Substitutions in a nanobody against an archaeal flagellin N-methylase

Target, flagellin N-methylase from Archaea (possibly one domain): MRRKDSTEVLLAKLRDDLRAARGLSTERLAAQIQEIGFQCLRCGDCCTGEDNSVVVFPFEIRRILGATAMDWSDVVEPPQEGEWDSEGIFHTLEWRLKREDGSCKFYAKCNCKIYGSRPLLCSTYPFYLDSGALRCSECRGLGRKIRPGEAWKIAALLKRRCIIEIREAIALLERYEDFERGRPGKRGLCVVHDSEGEHRVITELHS

Starting nanobody, numbered sequentially along the chain: EVQLVESGGGVVQPGGSLRLSCVASRITVRDSAMAWYRQTPGNQRDWLATIFRSGSTDYADSVKGRFTVSRDNAKNTVYLQMNSLRPEDTALYYCRDLLEFYWGQGTLVTVSS

A model of the two together, with the target as the first chain:
């Protein structure tokens, strides 16, 4: 069987979520963002800390590669969470921006080196959607007056991010074939599954 | 459901002081970023001050040095100490949980000579 019944249930839910996301009002989101207020102070708090890992999609990775002339392996890494198959190969479902010494690789001297090419998650921070409702992460920029045009830009990016996140998950799951689970293997091969297929990498993150 | 109840508003002369209180229920003020805003009729709400989860604070330029935000975690209460009040500080003052997107009902402050 190519997919479990639980995978088909999840795909059906994601397709419903996609329809709901396409119906989100950018005007309402922008009004809410303008009401709370926000300006990025470039303080770096969101780029530092143990849990500030950023999921990135293939098109975002390519944008960063184009802006920095870096290689894929210099920009991203697989997460530490995943599942082992019966051959001892580690599987994960996403890419994360590479971190060094507890901070985002692109953060230095109170500045993001890729500010103009940031992933959608970073470009919409501190805002996120939870079942269509606007939420905020803690950020020192909250409360500061925001221009209506800037509030609109963030709202549009947030809606786009929501749609893309769902589409990426659907595309991944439609390609994804389940595997027999097994015991952890030696340090070595990791398979990253994304919306474009399987990618084999050598890593020490799960040894 | 989260409830935020502001109190402590009233009438005061210019140069006077007031302390506003915001009592929260169904959230823990220590675990959230709590903020004060104010609104005059016909205008948008203006952010004034935030107290973050760490206990650090930040202020709008218009009130820096005159207003102080603080909290009492045991009483689950956030305060706004307002000193050197001016007529332009006359407004409806709101407490807010920034992380959960909730507002209080507001408390009126009138500064008049």
């Amino acid at each position: 069987m190519r997919r479990k019944d639980s995978t088909e249930v999840l795909l059906a839910k994601l397709r419903d979520d996609l329809r709901a996301a396409r119906g989100l009002s950018t005007e309402r989101l922008a009004a809410q963002i303008q009401e709370i207020g926000f300006q990025c102070l470039r303080c770096g708090d969101c780029c530092t800390g143990e849990d500030n890992s950023v999921v990135v999609f293939p098109f975002e990775i390519r944008r960063i590669l184009g802006a920095t002339a870096m290689d894929w392996s210099d920009v991203v890494e697989p997460p530490q969470e995943g599942e082992w198959d019966s051959e001892g190969i580690f599987h994960t479902l996403e890419w994360r921006l590479k971190r060094e010494d507890g901070s985002c690789k692109f953060y230095a001297k109170c500045n993001c080196k890729i500010y103009g090419s940031r992933p959608l998650l970073c470009s919409t921070y501190p805002f996120y959607l939870d079942s269509g409702a606007l939420r905020c992460s803690e950020c020192r920029g909250l409360g500061r007056k925001i221009r209506p045009g800037e509030a609109w830009k963030i709202a549009a990016l947030l809606k786009r991010r929501c749609i893309i996140e769902i589409r990426e998950a659907i595309a991944l799951l439609e390609r994804y074939e389940d595997f027999e689970r097994g015991r952890p293997g030696k340090r070595g091969l990791c398979v990253v599954h994304d919306s474009e297929g399987e990618h084999r990498v050598i890593t020490e993150l799960h040894s | 459901e989260v409830q935020l109840v502001e109190s402590g508003g009233g009438v005061v002369q210019p140069g006077g002081s007031l302390r506003l209180s915001c009592v929260a229920s169904r959230i823990t003020v220590r675990d959230s970023a709590m903020a004060w805003y104010r609104q005059t009729p016909g205008n948008q709400r203006d952010w004034l001050a935030t107290i973050f989860r760490s206990g650090s604070t930040d202020y709008a330029d218009s009130v820096k040095g005159r207003f102080t935000v603080s909290r009492d975690n045991a009483k689950n209460t956030v305060y706004l100490q307002m000193n050197s009040l001016r007529p332009e500080d006359t407004a409806l003052y709101y407490c807010r949980d920034l992380l959960e997107f909730y507002w209080g009902q507001g408390t009126l402050v009138t500064v008049s000579s």

All structures and binding effects here were computed and would need experimental confirmation.

In step 1, predicted affinity following the binder substitutions p.Thr50Ile and p.Arg96Asp decreased sharply, with the starting design as the baseline. Binder Thr50 in CDR2 had made no consistent contact, and Arg96 in CDR3 had only grazed target Ile36. The variant could not be placed reliably on the target, which those sparse contacts did not explain. Neither substitution was kept.

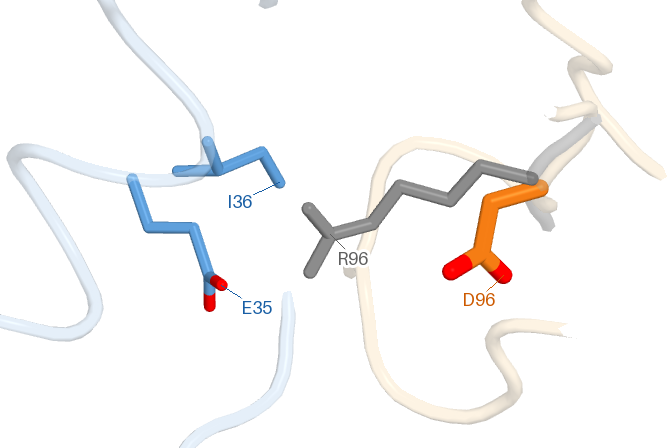
Binder p.Arg96Asp overlaid on the earlier pose, with the old side chain gray, the new one orange, and target Glu35 and Ile36 blue. Throughout, dashed lines are the polar contacts of just the one model drawn; some don't hold up in repeat predictions, and the text doesn't count them.

The p.Arg96Trp variant of step 2 was expected to bind more strongly than the baseline, and it was carried forward. Where arginine had brushed target Ile36, tryptophan lay against both Glu35 and Ile36 of the target helix. Its broad ring probably suited this partly nonpolar surface better than a charged side chain.

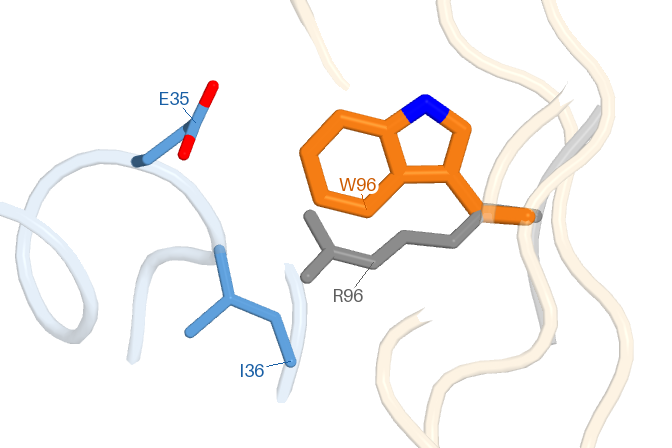
Binder p.Arg96Trp beside target Glu35 and Ile36.

In step 3, modelled binding after p.Leu98Ile and p.Leu99Lys in CDR3 improved, and both joined the baseline. Binder residue 98 moved from target Ile36 to Leu142, while residue 99 traded contact with target Ser137 and Glu138 for a backbone hydrogen bond to Arg135. Among other shifts, binder Ala33 reached target Glu138, and binder Glu100 lost its salt bridge to target Arg135. The loop seemed to have resettled, and neither substitution could be credited alone.

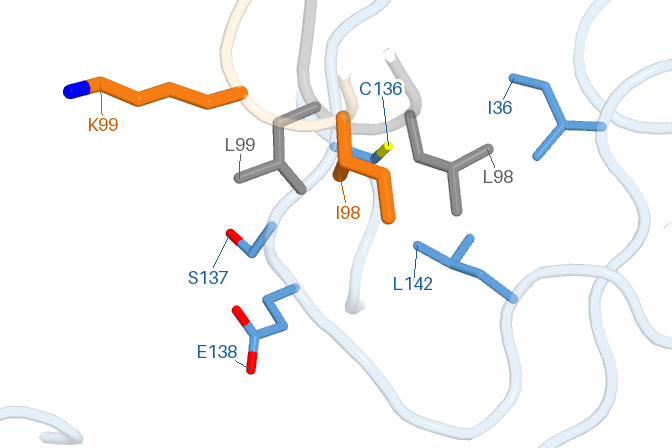
Binder p.Leu98Ile and p.Leu99Lys with target Ile36, Cys136, Ser137, Glu138 and Leu142.

Against the baseline, p.Lys99Leu with p.Phe101Asn in step 4 was predicted to tie on binding. Binder Leu99 regained target Ser137 and Glu138, and the salt bridge from binder Glu100 returned. Binder Phe101 had covered target Ile36 and Leu134 through Cys136, whereas the smaller asparagine met only Leu134, hydrogen bonding to its backbone. Gains and losses apparently cancelled, and the baseline stood.

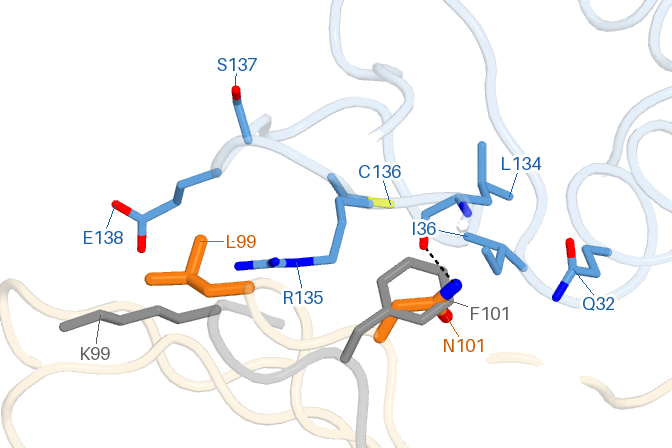
Binder p.Lys99Leu and p.Phe101Asn with target Gln32, Ile36 and Leu134 through Glu138.

Step 5 checked p.Ala33Gln in silico; it looked like a downgrade and was dropped. This binder CDR1 residue stayed against target Glu138 and added a hydrogen bond to the backbone of target Cys139. Binder Ile98 also gained contacts, while Trp96 lost touch with target Cys136. These changes, mostly gains, offered no clear explanation.

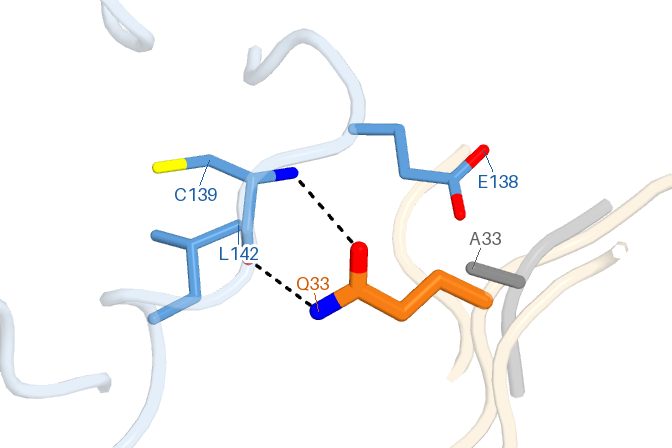
Binder p.Ala33Gln near target Glu138, Cys139 and Leu142.

In step 6, computed affinity following p.Phe52Val, p.Arg53Lys, p.Ser56Ala and p.Ile98Ser fell far below the baseline, which was retained. No dependable bound arrangement emerged. Binder Phe52 had rested on target Glu138 and Arg140, binder Arg53 had paired with Glu138, and binder Ile98 had covered target Leu142; Ser56 of the binder had no stable partner. Shrinking two hydrophobic side chains plausibly hurt, but the effects could not be separated.

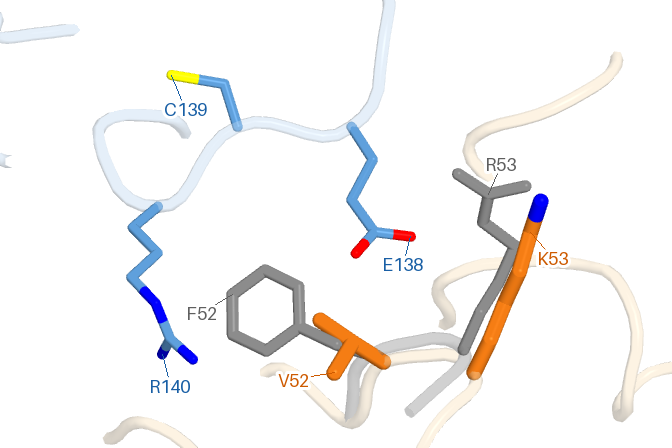
Binder p.Phe52Val and p.Arg53Lys overlaid on the earlier pose, with target Glu138 through Arg140.

The step 7 variant, p.Ala33Gln with p.Ile98Leu, was expected to bind more weakly than the baseline and was set aside. Binder Gln33 again bonded to the backbone of target Cys139. Binder residue 98 shifted from target Leu142 to Cys136, and binder Lys99 lost its hydrogen bond to target Arg135. Restoring leucine evidently did not offset the cost of the glutamine.

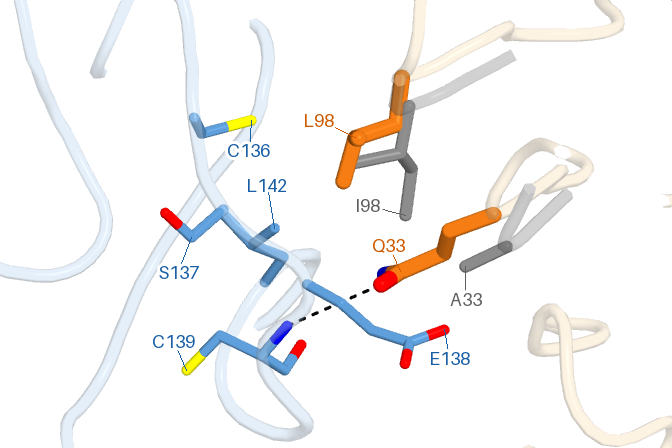
Binder p.Ala33Gln and p.Ile98Leu with target Cys136 through Cys139 and Leu142.

In step 8, predicted binding after p.Arg53Met deteriorated, so arginine stayed. Binder Arg53 in CDR2 had held target Glu138 through both a salt bridge and a backbone hydrogen bond, whereas methionine hardly reached it. A long, uncharged side chain was apparently no substitute opposite this carboxylate.

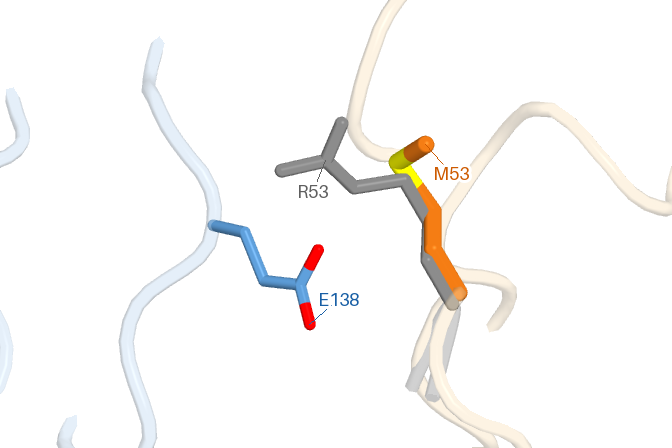
Binder p.Arg53Met opposite target Glu138.

Against the baseline, p.Phe52Tyr with p.Phe101Thr in step 9 lost heavily on predicted binding and was discarded. No convincing complex was obtained. Tyrosine added a hydroxyl to the ring facing target Glu138 and Arg140, while threonine removed the ring covering target Ile36 and Leu134. Since asparagine had been tolerated at binder position 101 in step 4, position 52 was the likelier cause, though this was not isolated.

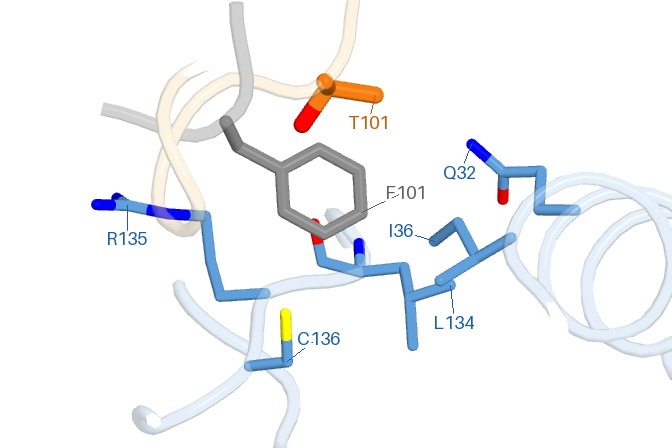
Binder p.Phe101Thr overlaid on the earlier pose, with target Gln32, Ile36 and Leu134 through Cys136.

Step 10 checked p.Ile98Pro in silico; it looked like a wash and was not adopted. Proline gave up target Leu142 but settled against target Cys136, with a hydrogen bond between their backbones. Binder Trp96 took over the Leu142 contact and binder Glu100 recovered its salt bridge to target Arg135, which may have compensated.

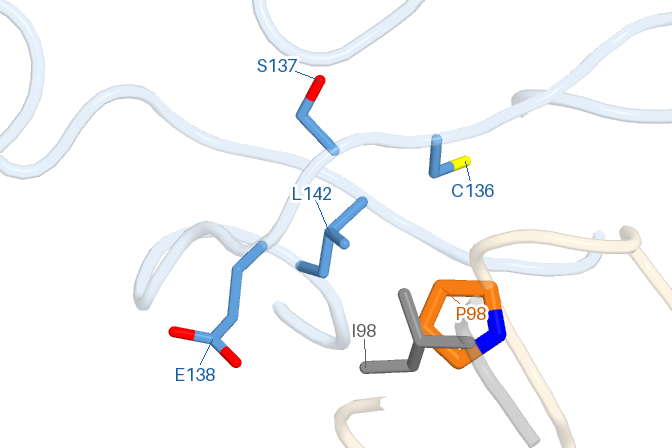
Binder p.Ile98Pro with target Cys136 through Glu138 and Leu142.

In step 11, predicted affinity following p.Phe52Lys and p.Trp96Val decreased steeply relative to the baseline, and neither was kept. The binding position became uncertain. Lysine put a positive charge near target Arg140, and valine was probably too short to span target Ile36 and Cys136 as tryptophan had. Either could have been responsible.

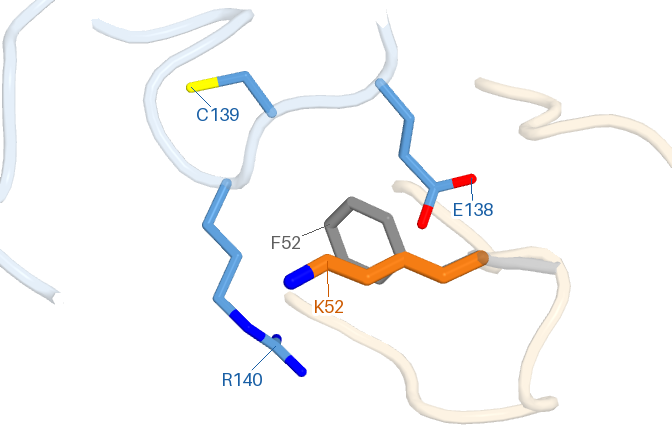
Binder p.Phe52Lys overlaid on the earlier pose, with target Glu138 through Arg140.

The step 12 variant, p.Lys99Leu with p.Phe101Leu, was predicted to show weaker binding than the baseline, which stood. Binder Leu99 touched target Cys136 and Ser137 but lacked the hydrogen bond to Arg135. Binder Leu101 kept target Ile36 and Leu134 while releasing Arg135 and Cys136. Unlike in step 4, no new polar contact appeared, perhaps leaving the loss of the ring uncompensated.

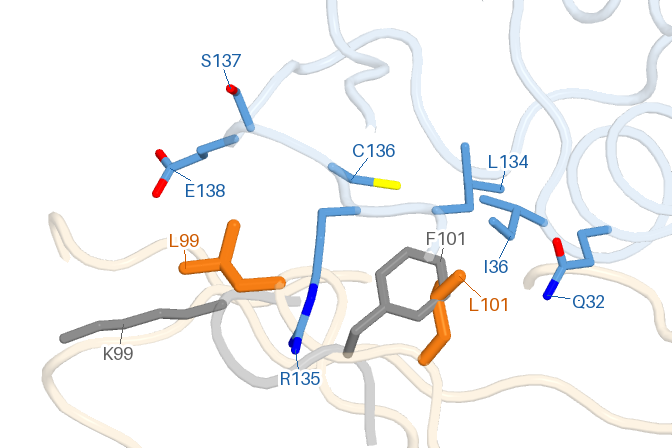
Binder p.Lys99Leu and p.Phe101Leu with target Gln32, Ile36 and Leu134 through Glu138.

In step 13, modelled binding after p.Arg53Lys and p.Asp58Tyr deteriorated greatly, and both were dropped. Binder Lys53 kept the backbone hydrogen bond to target Glu138 but, despite its charge, formed no salt bridge. Binder Tyr58 leaned on target Arg140, whereas aspartate had paired with target Arg144. Losing two CDR2 salt bridges probably outweighed the new aromatic contact.

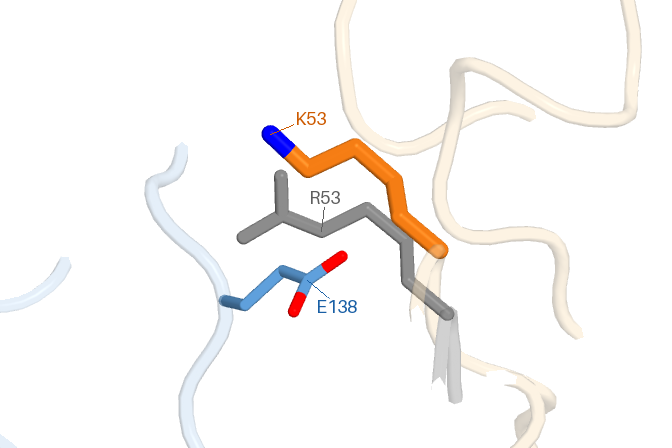
Binder p.Arg53Lys opposite target Glu138.

Against the baseline, p.Asp58Pro in step 14 was predicted to lose on binding by a wide margin and was not retained. The variant found no well-defined position on the target. Proline removed the charge that had complemented target Arg144 and may also have distorted the binder backbone.

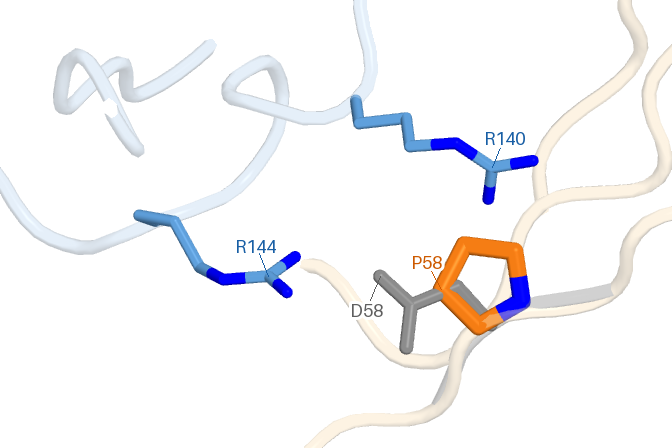
Binder p.Asp58Pro overlaid on the earlier pose, with target Arg140 and Arg144.

Step 15 checked p.Ala33Val, p.Phe52Gly, p.Ile98His and p.Phe101Asp in silico; the set looked like a severe downgrade and was discarded. No reliable complex was left to inspect. The substitutions altered both nonpolar binder residues against target Glu138 and put polar groups opposite target Leu142, Ile36 and Leu134, probably stripping away much of the hydrophobic contact.

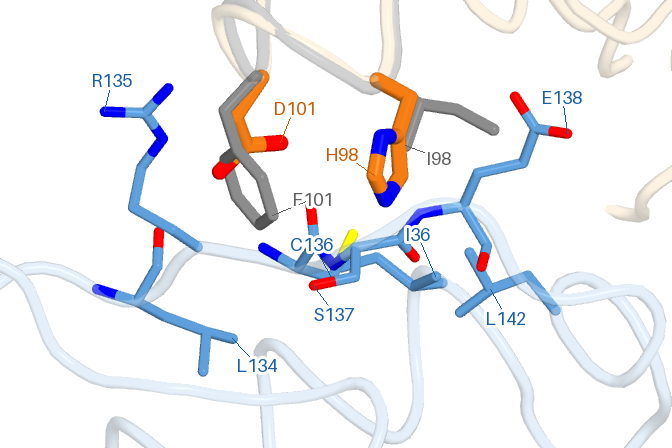
Binder p.Ile98His and p.Phe101Asp overlaid on the earlier pose, with target Ile36, Leu134 through Glu138 and Leu142.

In step 16, computed affinity following p.Asp58Asn decreased markedly from the baseline, so aspartate stayed. The salt bridge to target Arg144 gave way to a hydrogen bond with the backbone of target Arg140, and binder Trp47 also lost contact with Arg144. Because asparagine is nearly the same size as aspartate, this pointed to the negative charge as the important feature.

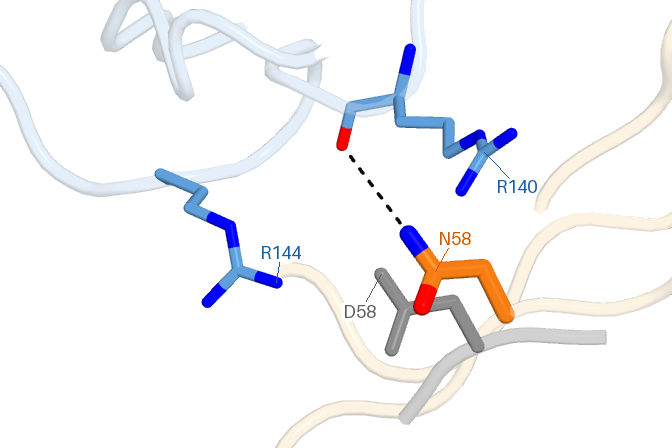
Binder p.Asp58Asn with target Arg140 and Arg144.

The step 17 variant, p.Ala33Tyr with p.Phe52Leu, was expected to bind far more weakly than the baseline and was set aside. Its placement was unresolved. Both original residues had bordered target Glu138, so a bulky tyrosine may have crowded the site, or leucine may have fitted less well than the flat ring.

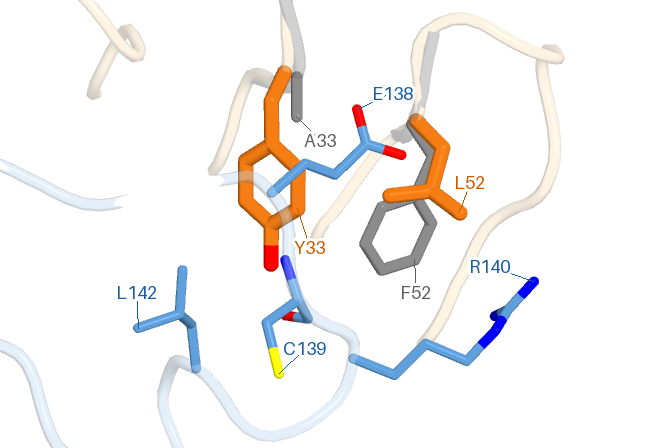
Binder p.Ala33Tyr and p.Phe52Leu overlaid on the earlier pose, with target Glu138 through Arg140 and Leu142.

In step 18, predicted binding after p.Arg30Ser, p.Ala33Gln, p.Lys99Leu and p.Phe101Asn improved, and all four entered the baseline. Binder Leu99 lay along target Cys136 through Glu138, its backbone now bonding to that of Cys136 rather than to Arg135. Binder Gln33 bonded to the backbone of target Cys139, and binder Glu100 regained its salt bridge. Binder Asn101 only skimmed the target, and position 30 made no lasting contact before or after. Since p.Ala33Gln had lost alone and the CDR3 pair had tied, the gain presumably came from the combination or indirectly from p.Arg30Ser.

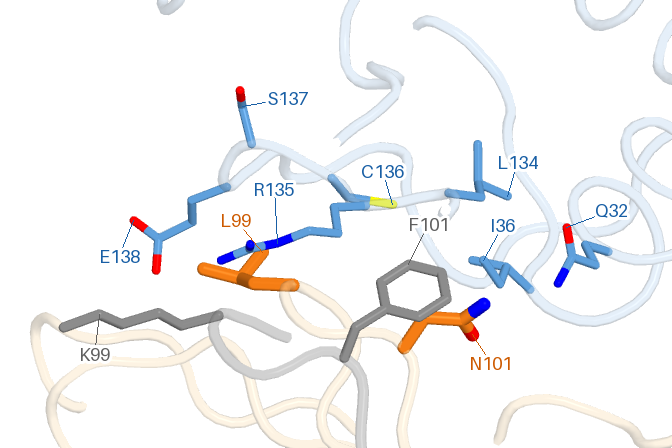
Binder p.Lys99Leu and p.Phe101Asn with target Gln32, Ile36 and Leu134 through Glu138.

The step 18 design was the best overall, with a confidently modelled interface and predicted binding far better than at the start. It carried p.Arg30Ser, p.Ala33Gln, p.Arg96Trp, p.Leu98Ile and p.Phe101Asn, with position 99 back at leucine.

Final nanobody: EVQLVESGGGVVQPGGSLRLSCVASRITVSDSQMAWYRQTPGNQRDWLATIFRSGSTDYADSVKGRFTVSRDNAKNTVYLQMNSLRPEDTALYYCWDILENYWGQGTLVTVSS

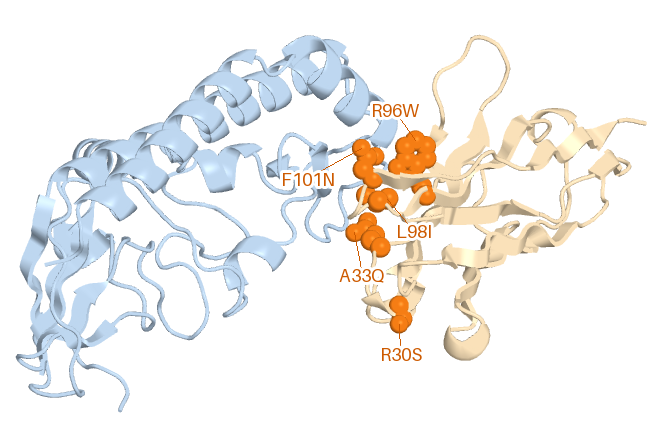
The final complex, with the target pale blue, the binder pale orange, and side chains that differ from the start as orange spheres.

The predictions favored a binder that matched the target's exposed charges. The clearest cases were binder Asp58 opposite target Arg144 and binder Arg53 opposite target Glu138. Binder Arg45, Asp46 and Glu100 also formed salt bridges, with target Glu35, Lys145 and Arg135 respectively, but were never varied. Nor were the binder's framework aromatics Tyr37 and Trp47, which met target Ile36 and the Gly143 and Arg144 pair, respectively.

The predictions also favored tryptophan at binder position 96, although it was not among the final contacts, and phenylalanine at 52 against target Glu138 and Arg140. Nonpolar residues at binder positions 98 and 99 suited the target stretch from Cys136 to Leu142, though lysine also served at 99. Binder Gln33 and Asn101 featured in an improvement only in combination. The changes to avoid were removing the charge at binder position 58 or 53 and, probably, replacing Phe52, since every variant lacking it fared far worse, though each carried other substitutions too.